The target is an XRE family transcriptional regulator from Bacillus, or possibly one domain of it, and belongs to a family of helix-turn-helix DNA-binding proteins. The site considered here is formed by several helices and their adjoining loops, and mixes hydrophobic side chains with polar and charged ones.

The target sequence is: MMVLDTEKVKALRTQLGFSQSYVAENVGYRNKSIYCNLELGNRQPSITKLVKIAKLLNVNTEEILKESV

The binder is a nanobody (VHH) of 123 residues, whose starting sequence is: QVQLQESGGGLVQAGGSLRVSCAASGRISSNDMMAWFRQAPGKEREFLAAMNQFRDRFYGDSVRGRFTISRDYAKNSVDLQLDGLRPEDTAVYYCAAMPPVRLGGRVYYEAYWGQGTQVTVSS

Folding the sequences together gives this model.
Amino acid sequence: MMVLDTEKVKALRTQLGFSQSYVAENVGYRNKSIYCNLELGNRQPSITKLVKIAKLLNVNTEEILKESV
Amino acid sequence: QVQLQESGGGLVQAGGSLRVSCAASGRISSNDMMAWFRQAPGKEREFLAAMNQFRDRFYGDSVRGRFTISRDYAKNSVDLQLDGLRPEDTAVYYCAAMPPVRLGGRVYYEAYWGQGTQVTVSS
């Protein structure tokens, strides 16, 4: 099962200087806390949100996924 | 190695417009993220706009609808059109190139920054 690689997503976001609020707004989450829970691993994005996150981070979607243990 | 040089800054009255430009030399790929940031004295660097490898454009909330990013691949440059300028837009404007590095299954950015160009907006 593939899940969001939260450490890689956080690293890419911070290197670009994007706040969690900016990412949440840009990809269409209602509020920052929804995205914050994605980075904590408490929530997984829909396929639509995953694609938008990858585009914002300028990477392919498979690059921000990992195998669930 | 990539070198970035900003130009087009200056003094403008509130409500006015400026175009800042960033010329890149060296290896800038169409796959690189190109971005603009600004930093006012005593403040942290603020994201303004970016263009990704898919030619999508992203804007910070404070400048949405007022700033427009564009990229000229033939001139290897990225521009930011600054419209509706306000005194709070006064800052040093920085261009950045953020090529992704893919090494051993890891992805990270090697960020390159210009020296900045001053934009000053008088009331």
């Amino acid at each position: 099962m593939m899940v969001l690689d939260t450490e890689k997503v956080k690293a890419l976001r911070t290197q670009l200087g994007f706040s969690q609020s900016y990412v949440a707004e840009n990809v269409g989450y209602r509020n920052k806390s929804i995205y914050c829970n994605l980075e904590l691993g408490n929530r997984q994005p829909s396929i639509t949100k995953l694609v938008k996150i990858a585009k914002l981070l300028n990477v392919n979607t498979e690059e921000i996924l990992k195998e669930s243990v | 190695q990539v070198q970035l040089q900003e130009s087009g800054g200056g003094l403008v009255q509130a409500g006015g417009s400026l175009r800042v430009s960033c010329a890149a030399s060296g290896r800038i790929s169409s796959n690189d993220m190109m971005a603009w940031f600004r930093q006012a004295p005593g403040k942290e660097r603020e994201f303004l706009a970016a263009m990704n490898q898919f030619r999508d454009r992203f804007y910070g909330d404070s400048v949405r609808g007022r700033f427009t990013i564009s990229r000229d691949y033939a001139k290897n440059s990225v521009d930011l059109q600054l419209d509706g300028l306000r005194p709070e837009d006064t800052a040093v404007y920085y261009c950045a190139a953020m090529p992704p590095v893919r090494l051993g299954g890891r992805v990270y950015y090697e960020a390159y920054w210009g020296q900045g160009t001053q934009v000053t907006v008088s009331s």

Numbering runs sequentially along each chain and follows no antibody scheme. Every structure and binding outcome below is computed, and none comes from experiment. Each step makes one or more swaps in the template, the best design so far. The first template is the starting design, which has no reliable predicted pose.

The Met98→Phe/Gly105→Ala mutant, altered in CDR3, looks like a large improvement in predicted binding. A defined complex appears, with Phe98 resting on the target's Leu16 and the backbone of Ala105 hydrogen-bonding to the target's Lys8. An aromatic ring suits a leucine surface, and alanine may stiffen the loop, but the paired swaps do not separate these effects. This design becomes the template.

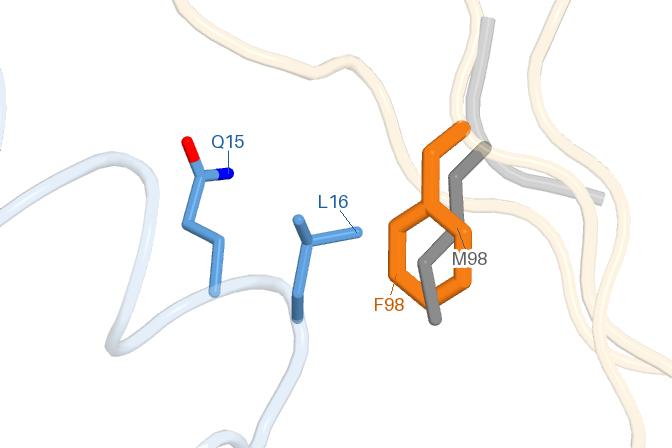
Met98→Phe beside the target's Gln15 and Leu16, with the old side chain gray, the new one orange and target residues blue, as in all close-ups. Each close-up shows one of several predicted models, with close polar atoms joined by dashes; the text follows the consensus of the predictions, so the two can differ.

The Asn52→Tyr variant, in CDR2, is predicted to be a far worse binder than the template. Asn52 hydrogen-bonds to the backbone of the target's Lys55 and lies against its Asn58, whereas tyrosine leaves no credible pose. The ring is probably too bulky to sit so near the target's main chain. The template stays.

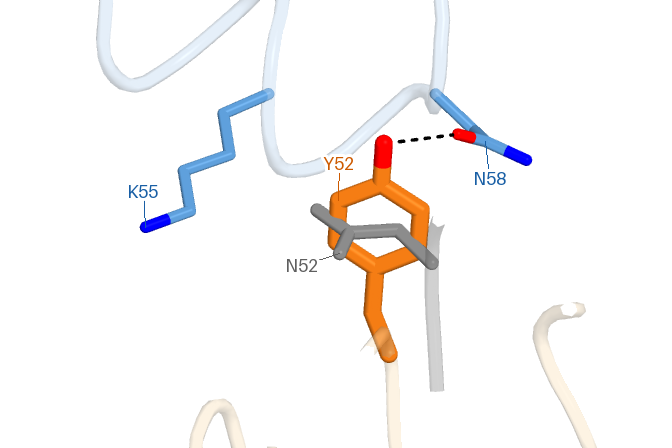
Asn52→Tyr with the target's Lys55 and Asn58.

The modeled complex suggests that Tyr109→Arg, in CDR3, loosens binding. Tyrosine covers the target's Leu12, Gln15 and Leu16. Arginine keeps the hydrogen bonds to Gln15 and the Leu57 backbone but gives up this packing, as might be expected of a charged group facing leucines. The binder's Arg102 also loses its salt bridge to the target's Glu63, and new contacts, including one between the binder's Arg106 and the target's Glu7, evidently fail to compensate. Tyrosine is retained.

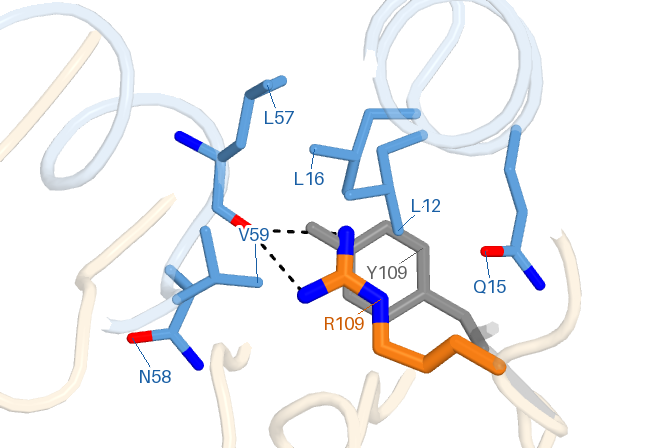
Tyr109→Arg with the target's Leu12, Gln15, Leu16, Leu57, Asn58 and Val59.

Predicted affinity for Asn52→Ser shows a steep decline from the template. Serine still touches the target's Asn58 but makes no hydrogen bond to the Lys55 backbone, presumably because it is too short. Avoiding bulk is therefore not enough at this position, and the swap is dropped.

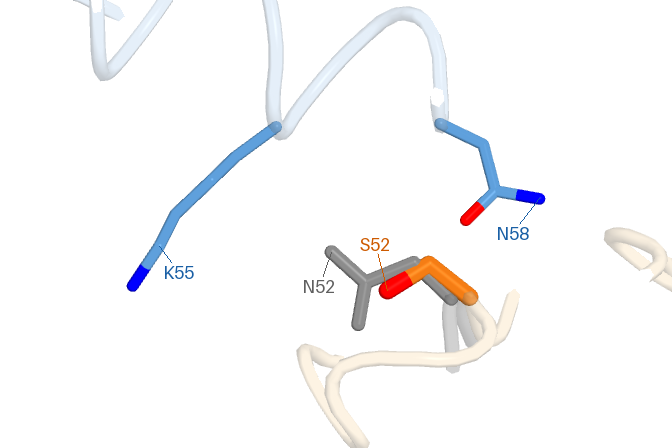
Asn52→Ser with the target's Lys55 and Asn58.

The main point about Val107→Leu, in CDR3, is that it strengthens the predicted interaction. Valine meets only the target's Lys8, while leucine also reaches Leu12, Val59 and Glu63. The longer hydrophobic side chain seems to fill the space among these residues more fully. Leu107 enters the template.

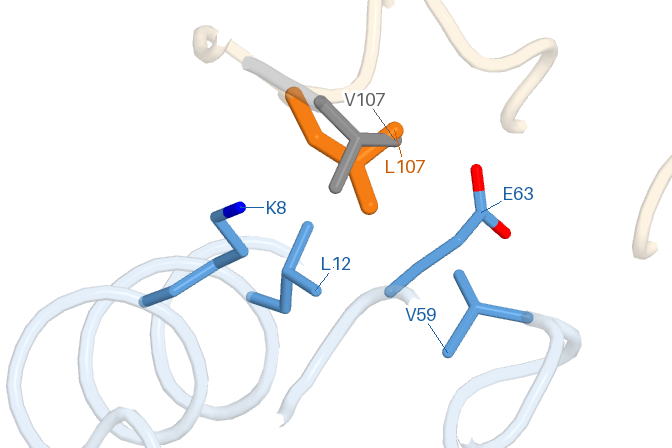
Val107→Leu with the target's Lys8, Leu12, Val59 and Glu63.

On this template, the Asn52→Tyr mutant looks like a major setback in the prediction. The asparagine's hold on the target's Lys55 and Asn58 again gives way to an unresolved complex, so better packing in CDR3 does not rescue it. Asn52 stays.

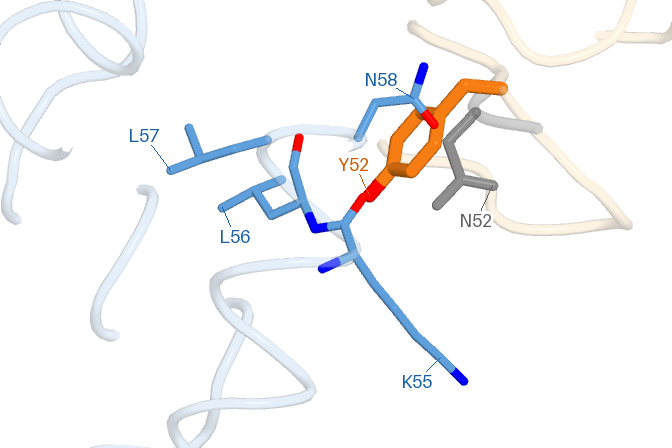
Asn52→Tyr laid onto the earlier design's pose, with the target's Lys55, Leu56, Leu57 and Asn58.

The Asn52→Asp variant is expected to bind much more weakly than the template. No dependable pose survives, although aspartate is almost the same shape as asparagine. A likely reason is that the amide donates a hydrogen bond to the backbone carbonyl of the target's Lys55, which a carboxylate cannot do. The swap is discarded.

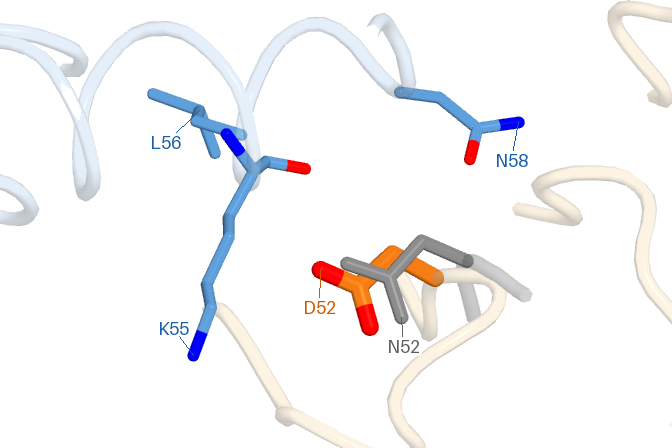
Asn52→Asp with the target's Lys55, Leu56 and Asn58.

The model suggests that Asp56→Glu, in CDR2, leaves binding essentially unchanged. Aspartate only grazes the target's Lys55, and the longer glutamate settles against it without forming a salt bridge. The added contact seems to be worth little, and the template keeps Asp56.

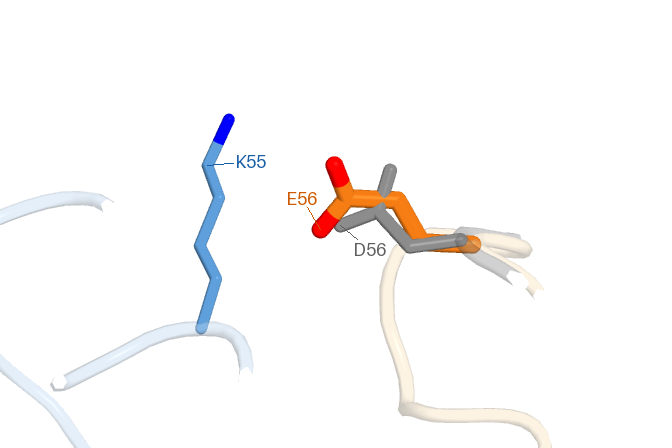
Asp56→Glu with the target's Lys55.

For Tyr109→Gly, computed affinity falls far below that of the template. Glycine scarcely reaches the target's Gln15, and both the ring's packing and the hydrogen bonds disappear. The binder's Leu107 leaves the target's Lys8 and Leu12, and the Arg102 salt bridge breaks, although CDR2 gains some contacts. Glycine may fare worse than arginine because it forfeits the polar anchoring as well as the packing. Tyr109 remains.

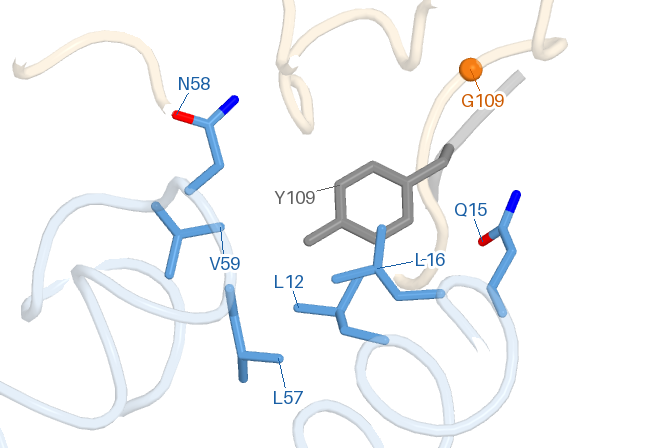
Tyr109→Gly with the target's Leu12, Gln15, Leu16, Leu57, Asn58 and Val59.

What matters about Pro100→Lys, in CDR3, is that it tightens the modeled interaction. Proline makes no lasting contact, whereas lysine lies along the target's Asn58 and hydrogen-bonds to its backbone. The binder's Tyr109 now bonds to that backbone too, and its Phe54 and Phe58 gain packing on the target's Val59 and Lys55, respectively. In exchange, the binder's Gln53 loses a hydrogen bond to Asn58, and Ala105 and Leu107 loosen their hold on the target's Lys8. A flexible donor near the Asn58 loop appears to be worth this trade, and Lys100 joins the template.

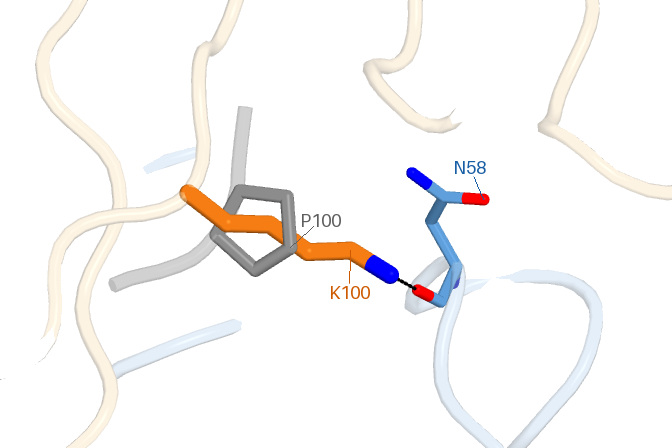
Pro100→Lys with the target's Asn58.

The Met33→Ile/Phe54→Tyr mutant, spanning CDR1 and CDR2, looks like a large loss in predicted binding. Ile33 keeps methionine's contact with the target's Asn58 but not with Leu16. Tyr54 stays on the target's Lys55 and trades packing on Val59 for a hydrogen bond to Asn60. Several contacts gained in the previous step also vanish. Either swap could be responsible, and neither is kept.

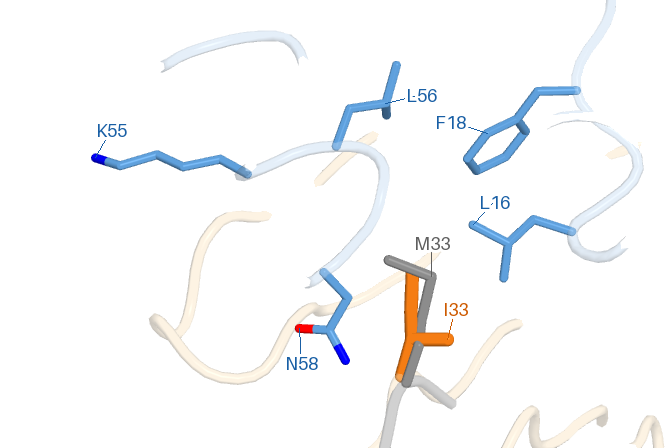
Met33→Ile with the target's Leu16, Phe18, Lys55, Leu56 and Asn58.

The Asn52→Tyr/Ala105→Gly variant is modeled as a far poorer binder than the template. The complex has no convincing pose. Ala105 had only been brushing the target's Lys8, and tyrosine at position 52 has been this disruptive alone, so it suffices to explain the result. The template is unchanged.

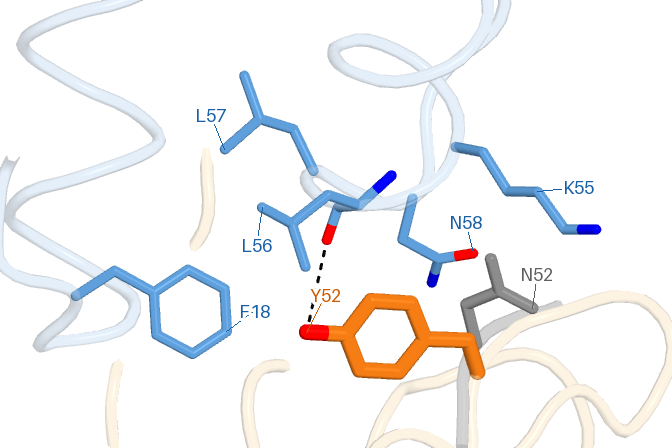
Asn52→Tyr with the target's Phe18, Lys55, Leu56, Leu57 and Asn58.

Modeling suggests that Asn52→Tyr by itself, on the Lys100 template, greatly loosens binding. The pose is again lost, so the added bonds around the target's Asn58 apparently cannot replace the asparagine's bond to the Lys55 backbone or make room for a ring. The swap is set aside.

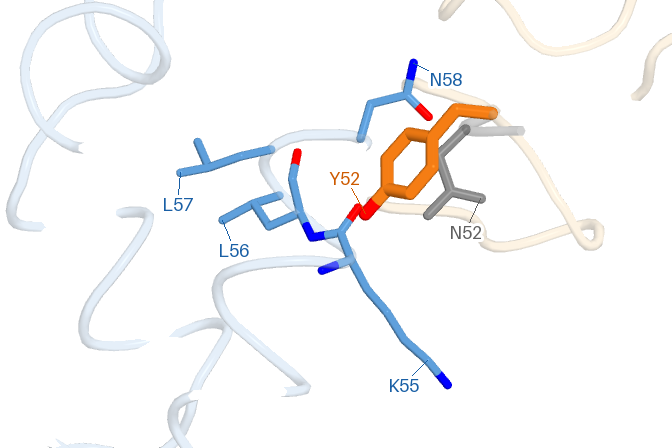
Asn52→Tyr laid onto the earlier design's pose, with the target's Lys55, Leu56, Leu57 and Asn58.

Predicted affinity for Gln53→Leu/Tyr108→Thr, in CDR2 and CDR3, drops sharply from the template. Leu53 preserves glutamine's packing and main-chain bond to the target's Asn58. Thr108 hydrogen-bonds to the target's Gln15, where tyrosine only skimmed Leu12 and Gln15. Elsewhere, the binder's Phe54 leaves the target's Val59, and Tyr109 loses its bond to the Asn58 backbone. The local contacts do not explain so large a decline, and neither swap can be singled out. Both are dropped.

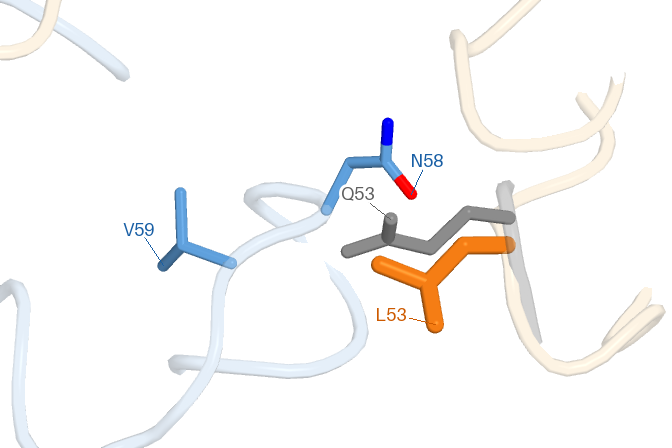
Gln53→Leu with the target's Asn58 and Val59.

The essential result for Asn52→His/Phe58→Asp, both in CDR2, is that the predicted interaction weakens greatly. No trustworthy pose remains. The binder's Phe58 had covered the target's Asn26, Lys55 and Leu56, a surface that a small charged residue is unlikely to fill, while histidine may fit poorly in place of Asn52. The two effects cannot be separated, and the template stands.

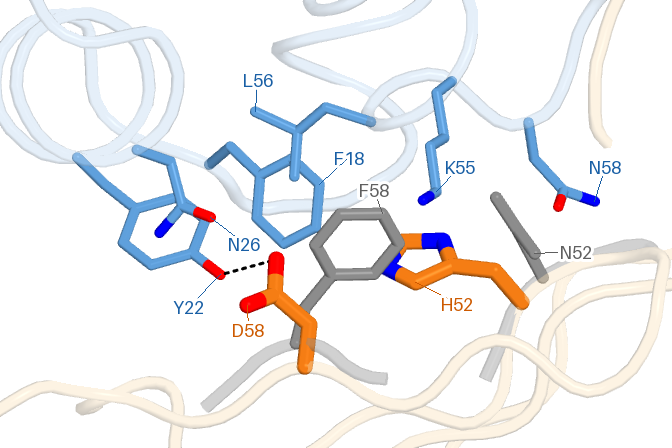
Phe58→Asp and Asn52→His with the target's Phe18, Tyr22, Asn26, Lys55, Leu56 and Asn58.

The Met33→Ile mutant looks like a large decline in modeled binding. Isoleucine again touches the target's Asn58 but misses Leu16, and the binder's Leu107 parts from the target's Glu63. Methionine's long, unbranched chain probably spans a gap that the β-branched isoleucine cannot. This swap alone could account for the earlier result with Phe54→Tyr, whose own effect remains unknown. Met33 is kept.

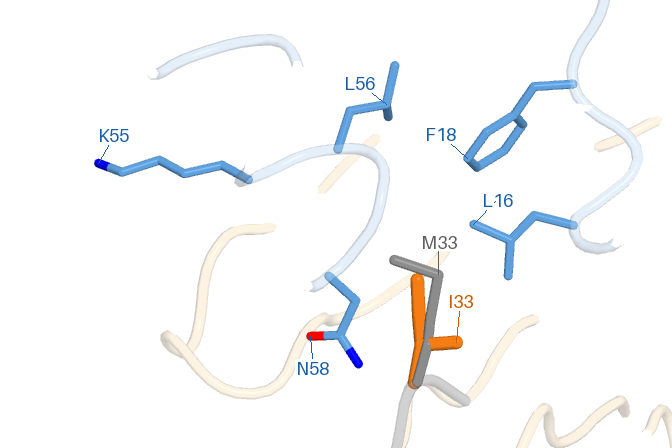
Met33→Ile with the target's Leu16, Phe18, Lys55, Leu56 and Asn58.

The Tyr59→Asp variant, in CDR2, is predicted to be a worse binder than the template. Both residues hydrogen-bond through their backbone to the target's Tyr22, so the contacts offer no explanation. The template keeps Tyr59.

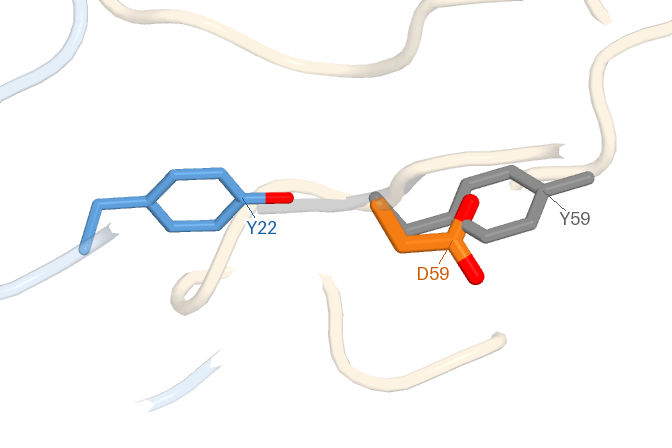
Tyr59→Asp with the target's Tyr22.

The modeled complex suggests that Ala105→Gly makes no appreciable difference to binding. Alanine's glancing contact with the target's Lys8 disappears at no evident cost. This hints that Phe98 drove the gain in the first step, although Ala105 may have mattered more in that earlier setting. The template retains alanine.

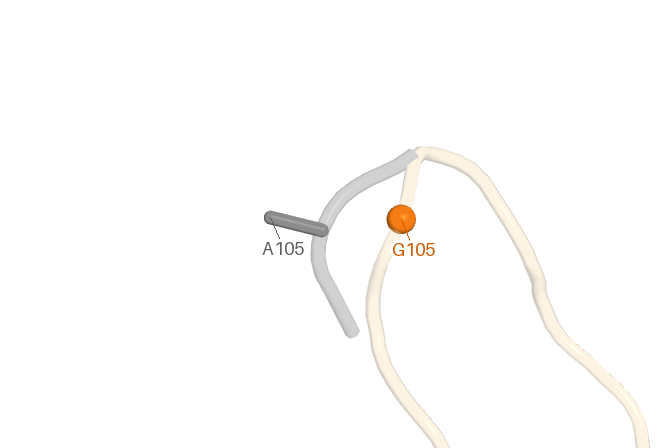
Ala105→Gly, with no target residue close enough to be drawn.

The best design overall is thus Met98→Phe/Pro100→Lys/Gly105→Ala/Val107→Leu, with every change in CDR3. It has a confidently modeled interface and is predicted to bind far better than the starting design.

Its sequence is: QVQLQESGGGLVQAGGSLRVSCAASGRISSNDMMAWFRQAPGKEREFLAAMNQFRDRFYGDSVRGRFTISRDYAKNSVDLQLDGLRPEDTAVYYCAAFPKVRLGARLYYEAYWGQGTQVTVSS

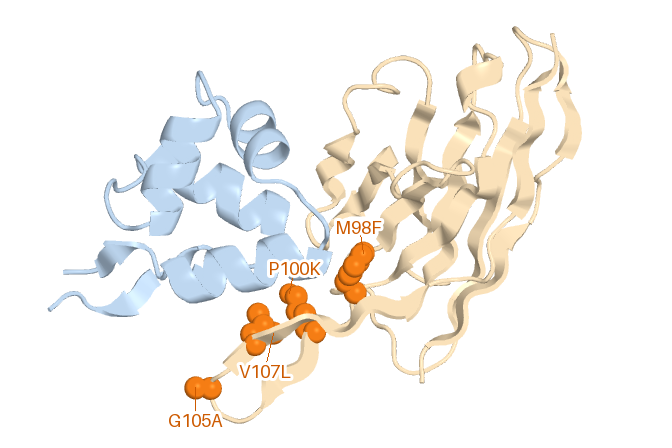
The whole final complex, with the target pale blue, the binder pale orange and the side chains that differ from the start shown as orange spheres.

Against this target, the predictions favor a binder that covers the hydrophobic surface around Leu12 and Leu16 and hydrogen-bonds to the main chain from Lys55 to Asn58. On the binder, the first role calls for an aromatic ring at Tyr109, a long flexible chain at Met33 and probably the ring of Phe98. The second calls for a small neutral amide at Asn52 and benefits from a long donor at Lys100. Leucine is preferred to valine at position 107, although it ends up packing only on the target's Glu63, which also forms a salt bridge with Arg102. The binder's Phe47, Phe54 and Phe58 add aromatic packing, but none is tested alone.

The predictions disfavor tyrosine, serine or aspartate at binder position 52, isoleucine at 33, arginine or glycine at 109, and aspartate at 59, while positions 56 and 105 tolerate the conservative swaps tried. The binder's Asp61 remains near the like-charged Glu25 of the target, a possible liability left untested. Throughout, new contacts are a poor guide to predicted binding when they come at the expense of the leucine packing or the hydrogen bonds to the target's backbone.